Side-chain swaps in a minibinder for riboflavin kinase

The target was riboflavin kinase from Stramenopiles.

Target sequence: MSRNAGASSSSSSSSSPTPAAAIQRGLPADGPPLQRLRLSATVVKGFGRGSKLLGIPTANMDMKEVGERVVHDTTTGIYYGYAMLDGTVYPAVISVGWNPYFDNKSKTVEPHLLHEFDQDFYGEKLHVLLCGFIRKELNFNSLDELIVAIADDIKFAKEKFKDPAVIALATEDPFWTEVTER

Starting binder sequence: MDFKEYLMILVKIMVYIYITDKTLEEIIEELKEFFKENPDDYPDVDDEILKEIYKLVRKHYKKLKQ

Backbone model:
């Protein structure tokens, strides 16, 4: 039962051990209260090519545009939420991680929109509403453990998107009106 | 092949399984055609890598489809 799911982490020293702790999904009791967080930024390419492979572009938010206070206060981990692109709101799983090139001095935000697109959207503005926490960033010792963890993250998010309170955020949160009006 | 690129392909397959009704075999065939038509974009992806990805994803396919 205690299998870890996590964000990748390559330590700059030799190998990091895979955490053995059981993965608890959702807001941990000892974590800070999560607020719904609103992020807006231009989509840039992350590491690697972000082509339209399978109609699912890889997206990273330009961290200069997200704002330093928001980045500082956002706990690293995996989130579920929504992203608006060209006025349409999509469900998303969002990875918030540490940038490996800056000695944990900056974070990255990588939304994975759960939709098949005909074109890439690099250079377009993306508005992301972080609705809830899935899990903390973790290290894995194998690709099998990583796949299982990601599958469980997606399954967790799928159940949250069935919750009427979460569904309502896709249409009724004032964020969506605010970003389209300005 | 760069590991981050391998991981990106893997995650895209997992999301594609979630959002579509396509079988893993159909997805792998789409990937083969895509790389055949775009050899300069992904020069490091070959049939052996796709076989490894297929085997790995097939092992967990039941869980991914739930």
């Amino acid at each position: 039962m205690s299998r870890n799911a996590g964000a990748s982490s390559s330590s700059s020293s030799s190998s990091s051990p895979t955490p053995a702790a059981a993965i608890q999904r959702g807001l941990p009791a000892d974590g800070p209260p999560l607020q719904r967080l609103r992020l807006s930024a231009t989509v840039v390419k992350g590491f690697g090519r972000g082509s339209k492979l399978l109609g699912i572009p890889t997206a990273n938010m330009d961290m200069k545009e997200v704002g330093e206070r928001v980045v500082h206060d956002t706990t690293t981990g995996i989130y579920y939420g929504y992203a608006m692109l060209d006025g349409t709101v999509y469900p998303a799983v969002i990875s918030v991680g540490w940038n490996p090139y800056f000695d944990n001095k900056s974070k990255t935000v990588e939304p994975h929109l759960l939709h098949e697109f005909d074109q890439d959207f690099y250079g377009e503005k993306l508005h992301v509403l972080l609705c809830g926490f899935i899990r903390k960033e973790l290290n894995f010792n194998s690709l099998d453990e990583l796949i299982v963890a990601i599958a469980d993250d997606i399954k967790f998010a799928k159940e949250k998107f069935k919750d009427p309170a979460v569904i309502a955020l896709a249409t009724e949160d004032p964020f969506w009106t605010e970003v389209t009006e300005r | 092949m760069d590991f981050k690129e391998y991981l990106m392909i893997l995650v895209k397959i997992m999301v594609y399984i979630y959002i579509t009704d396509k079988t893993l075999e159909e997805i792998i065939e789409e990937l083969k055609e895509f790389f055949k038509e775009n050899p300069d974009d992904y020069p490091d992806v070959d049939d052996e890598i796709l076989k490894e990805i297929y085997k790995l994803v097939r092992k967990h396919y039941k869980k991914l489809k739930q």

All structures and binding outcomes here were computed, and none was measured in an experiment.

The first candidate carried Val15Ala in the binder's first helix, where valine had packed against the target's Ile56 and Leu114. It ranked far lower than the starting design, which remained the incumbent. Alanine only grazed the target's Ile56 and Ile154, so losing two methyl groups probably left a hydrophobic space unfilled.

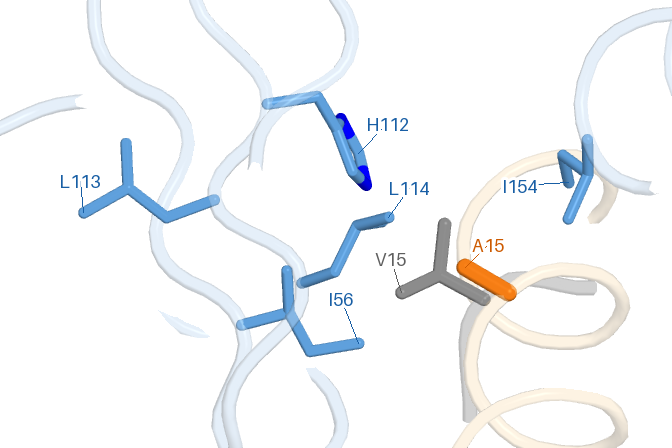
Val15Ala near the target's Ile56, Leu114 and Ile154, with the old side chain gray, the new one orange and target residues blue. Each close-up shows one of several predicted models, with close polar atoms joined by dashes; the discussion ignores those that don't recur across predictions.

Lys63Tyr, in the third helix, replaced a lysine that lay against the target's Val148 and Ala151 and formed a salt bridge with Asp152. The candidate ranked higher and became the incumbent. Tyrosine kept both packing contacts, packed on and hydrogen-bonded to Asp152, and added a backbone hydrogen bond with Lys155. A broad ring with a polar tip seemed to suit this partly charged surface.

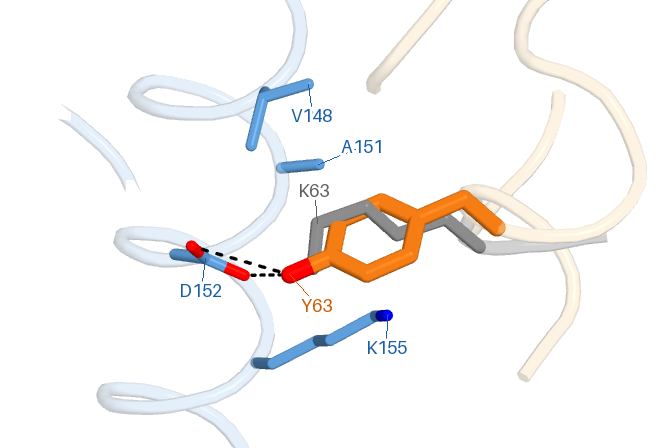
Lys63Tyr with the target's Val148, Ala151, Asp152 and Lys155.

Met14Phe changed a first-helix methionine that touched the target's Ile147, Ile150 and Ala151. This swap ranked lower and was dropped. Phenylalanine retained only Ile147, suggesting that the rigid ring fitted these surroundings less well than the flexible chain.

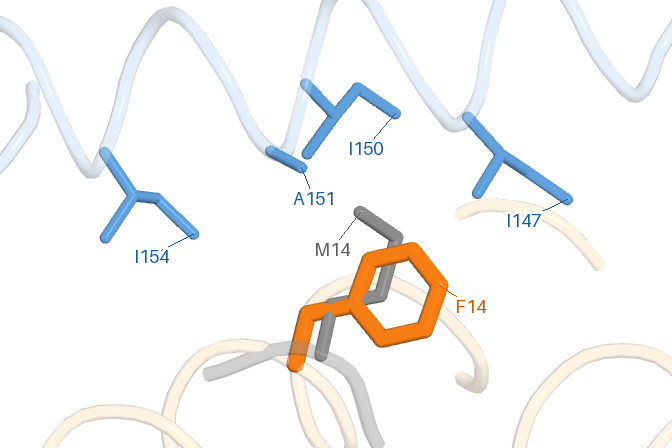
Met14Phe beside the target's Ile147, Ile150, Ala151 and Ile154.

Ile19Val shortened a first-helix side chain that contacted the target's Ile56, Leu114, His115 and Glu116. The ranking was about the same, and the incumbent stayed. Valine still reached Leu114 and His115, so the other contacts apparently mattered little.

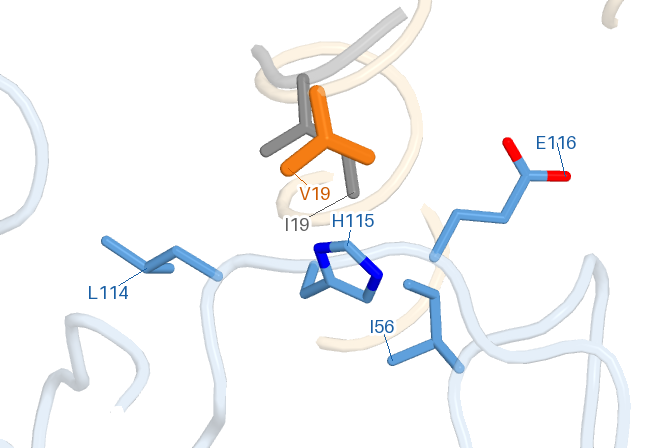
Ile19Val with the target's Ile56, Leu114, His115 and Glu116.

Next came Ile13Met, at a first-helix position that only brushed the target's Leu54. It ranked lower and was set aside. Methionine made similarly faint contact with the target's Leu53 and Leu54, which did not explain the decline.

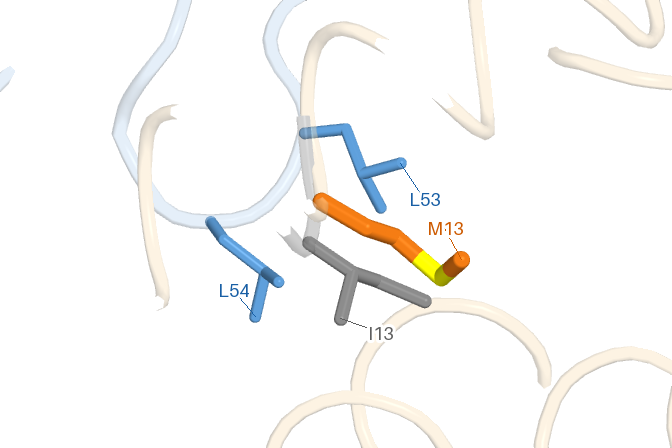
Ile13Met near the target's Leu53 and Leu54.

Tyr42Arg altered a binder loop whose tyrosine lightly touched the target's Ser51. The incumbent held, as the candidate ranked lower. Arginine found no lasting partner, and the binder's Phe35 lost its packing on the target's Leu53. The tyrosine may have helped position neighboring side chains.

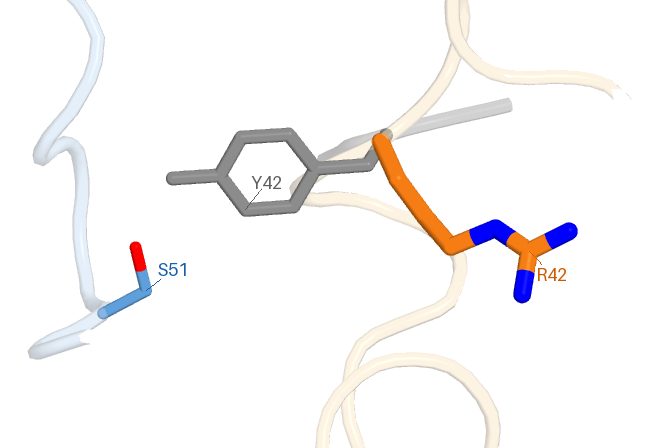
Tyr42Arg near the target's Ser51.

Met8Ile/Glu30Phe/Phe35Val combined one swap in the first helix with two in the second. Met8 had grazed the target's Thr58, Glu30 had grazed Leu54, and Phe35 had packed on Leu53. Together they ranked lower and were discarded. Ile8 and Val35 made no stable target contact, while Phe30 remained marginal. Reduced coverage of the target's loop was a plausible cause, but no single swap could be blamed.

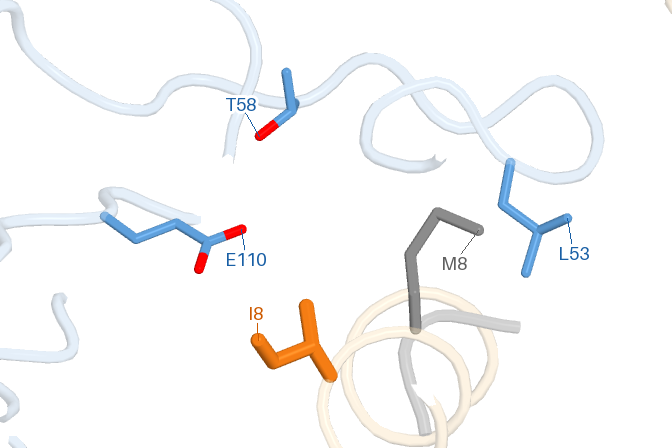
Met8Ile with the target's Leu53, Thr58 and Glu110.

Phe3Glu/Lys12Gln/His60Phe involved the first and third helices. Phe3 had rested on the target's Leu143. Lys12 had packed on Leu53 and hydrogen-bonded to Thr58 and the Ile56 backbone, while His60 had packed on Asp144 and Ile147 and hydrogen-bonded to the former. This candidate ranked higher, and all three swaps entered the incumbent.

Glu3 had no persistent contact, and Phe60 packed on the target's Ile147. Gln12 hydrogen-bonded to the backbone of the target's Gly50 and Ile56 and packed against Leu53, Ile56 and Thr58. An amide can satisfy backbone groups without burying a charge, which may have helped, although the credit belonged to the set.

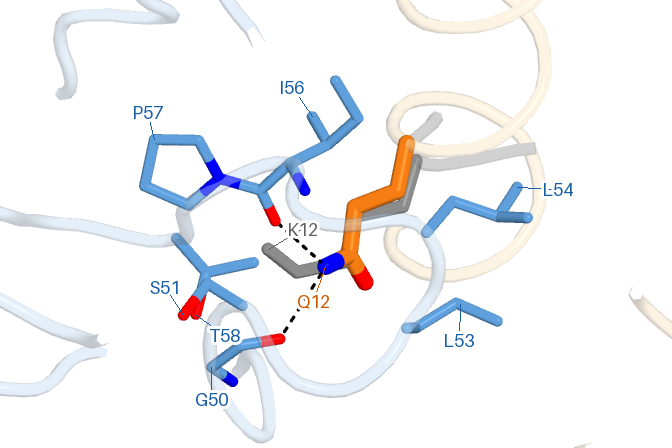
Lys12Gln with the target's Gly50, Leu53, Ile56 and Thr58.

Leu64Val, near the end of the third helix, replaced a leucine packed against the target's Ala151. It ranked far lower and was not kept. Valine merely skimmed the target's Ala151 and Lys155, and the binder's Leu7 and Met8 also lost contacts. The shorter side chain, branched next to the backbone, may have changed how the binder sat.

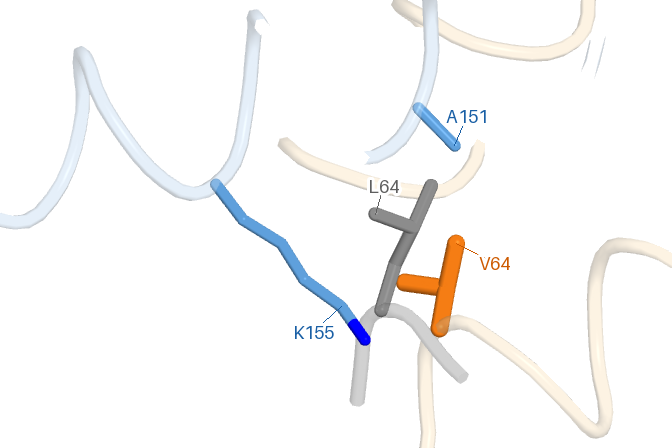
Leu64Val near the target's Ala151 and Lys155.

Glu30Met exchanged a second-helix glutamate that now lay against the target's Leu54. The ranking hardly moved, so glutamate stayed. Methionine made the same contact, implying that extra hydrophobicity offered little here.

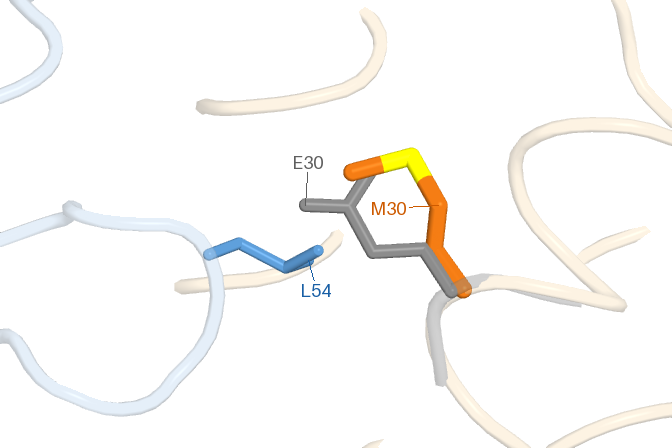
Glu30Met beside the target's Leu54.

Met14Phe was then tried on the current incumbent, where methionine touched the target's Ile147, Ile150, Ala151 and Ile154. This time it ranked higher and was adopted. The ring contacted Ile147, Ala151 and Ile154, while the binder's Leu56 gained packing on the target's Ile147 and Phe60 on Val148. The intervening triple swap had presumably made the ring easier to accommodate, perhaps through Phe60, which shared the same target patch. A swap's value could thus depend on the rest of the binder.

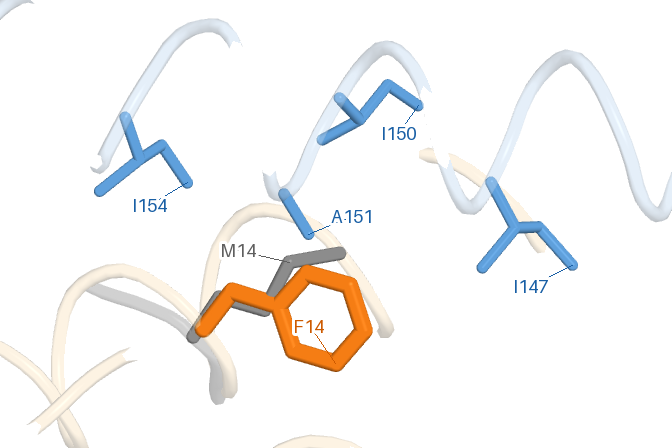
Met14Phe with the target's Ile147, Ile150, Ala151 and Ile154.

Phe34His changed a second-helix ring that leaned on the target's Lys52 and Leu53. It ranked about level with the incumbent and was not adopted. Histidine packed on the target's Leu53 and Leu54, so a smaller, more polar ring seemed to serve equally well.

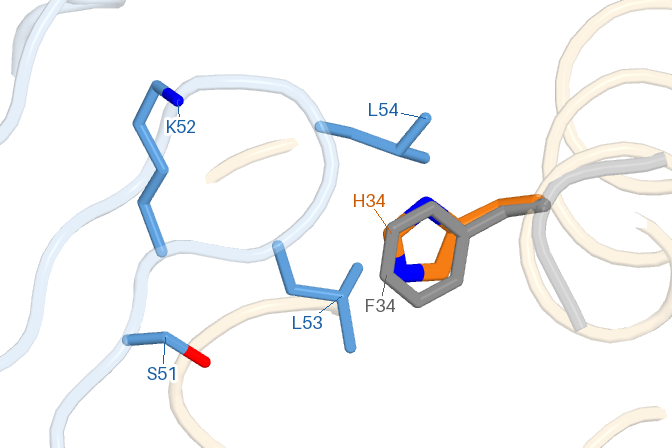
Phe34His with the target's Lys52, Leu53 and Leu54.

Ile13Arg replaced an isoleucine in faint contact with the target's Leu53 and Leu54. The candidate ranked far lower and was rejected. Arginine packed on Leu54, but the binder's Gln12 lost the target's Leu53, and the salt bridge to the target's Arg49 passed from Glu5 to Asp41. Since methionine had also ranked lower, isoleucine may have supported the binder's own packing in a way longer chains could not.

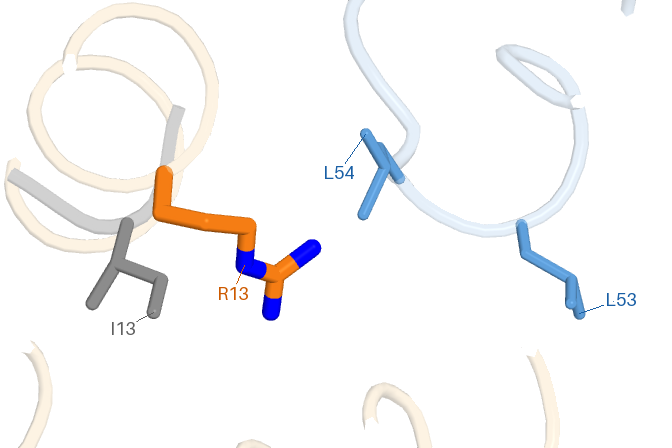
Ile13Arg near the target's Leu53 and Leu54.

Glu5Leu/Leu10Ile/Ile19Val lay entirely in the first helix. Glu5 had packed on the target's Phe47 and Arg49, forming a salt bridge with the latter. Leu10 had touched Ile147, and Ile19 had touched Leu114, His115 and Glu116. The combination ranked lower, leaving the incumbent in place. Leu5 lost steady contact, Ile10 kept the target's Ile147, and Val19 lost Glu116. Because Ile19Val alone had earlier been neutral, the missing salt bridge was a reasonable suspect, though it was never tested separately.

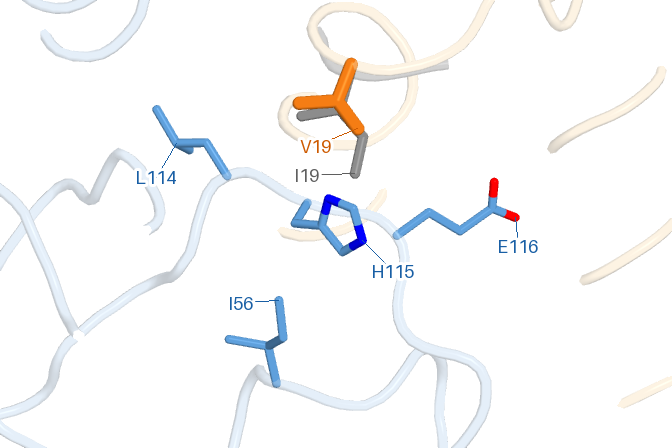
Ile19Val beside the target's Ile56, Leu114, His115 and Glu116.

Leu56Tyr enlarged a third-helix residue that packed on the target's Ile147. With the ranking essentially unchanged, leucine was retained. Tyrosine kept that contact and added packing and a hydrogen bond with the target's Asp144, but the binder's Phe60 lost Ile147. The gain and loss may have cancelled.

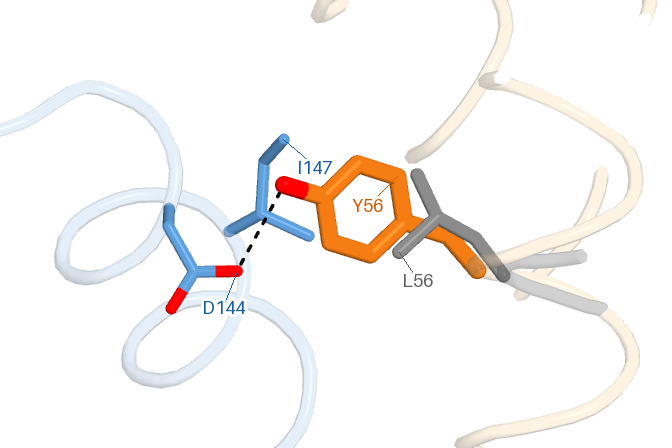
Leu56Tyr with the target's Asp144 and Ile147.

Leu64Ile changed the branching of a leucine that now packed on the target's Ala151 and Ile154 and made a backbone hydrogen bond with Lys158. It ranked far lower and was dropped. Isoleucine only brushed the target's Ala151 and Lys155, and the binder's Leu7, Leu10 and Phe14 each lost a contact. Isoleucine matches leucine in size but branches next to the backbone like valine, so shape probably explained both declines.

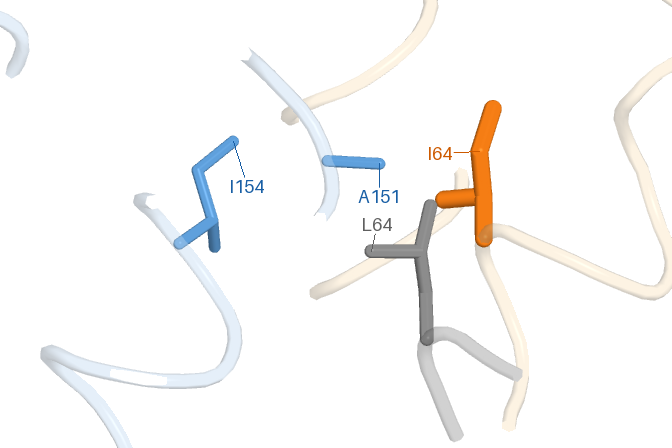
Leu64Ile near the target's Ala151 and Ile154.

The best design overall carried Phe3Glu/Lys12Gln/Met14Phe/His60Phe/Lys63Tyr. It ranked far higher than the start, and its interface was predicted with confidence.

Final binder sequence: MDEKEYLMILVQIFVYIYITDKTLEEIIEELKEFFKENPDDYPDVDDEILKEIYKLVRKFYKYLKQ

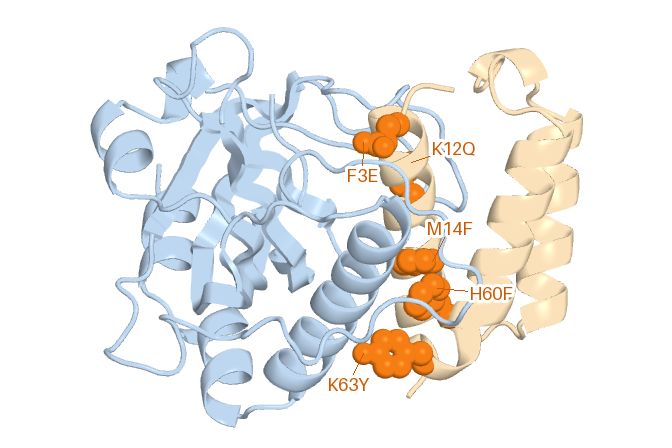
The final complex, with the target pale blue, the binder pale orange and side chains that differ from the start as orange spheres.

The predictions favored hydrophobic coverage of the target's helical face at Ile147, Ala151 and Ile154, supplied by binder positions 14, 60 and 64. Position 64 called for leucine, and phenylalanine at 14 helped only once Glu3, Gln12 and Phe60 were present. Tyrosine at 63 suited the polar edge at the target's Asp152 and Lys155. Against the target's Ile56 and Leu114, the predictions preferred the bulk of the binder's Val15 to alanine. Along the target's loop, the favored design placed Gln12 at the Ile56 backbone and an acidic Glu5 opposite Arg49, though neither was tested alone.

The changes to avoid, by these predictions, were shrinking position 15, putting valine or isoleucine at 64, and introducing methionine or arginine at 13 or arginine at 42, even though those last two positions had seemed to touch little. Binder positions 19, 30, 34 and 56 each tolerated an alternative without a predicted gain.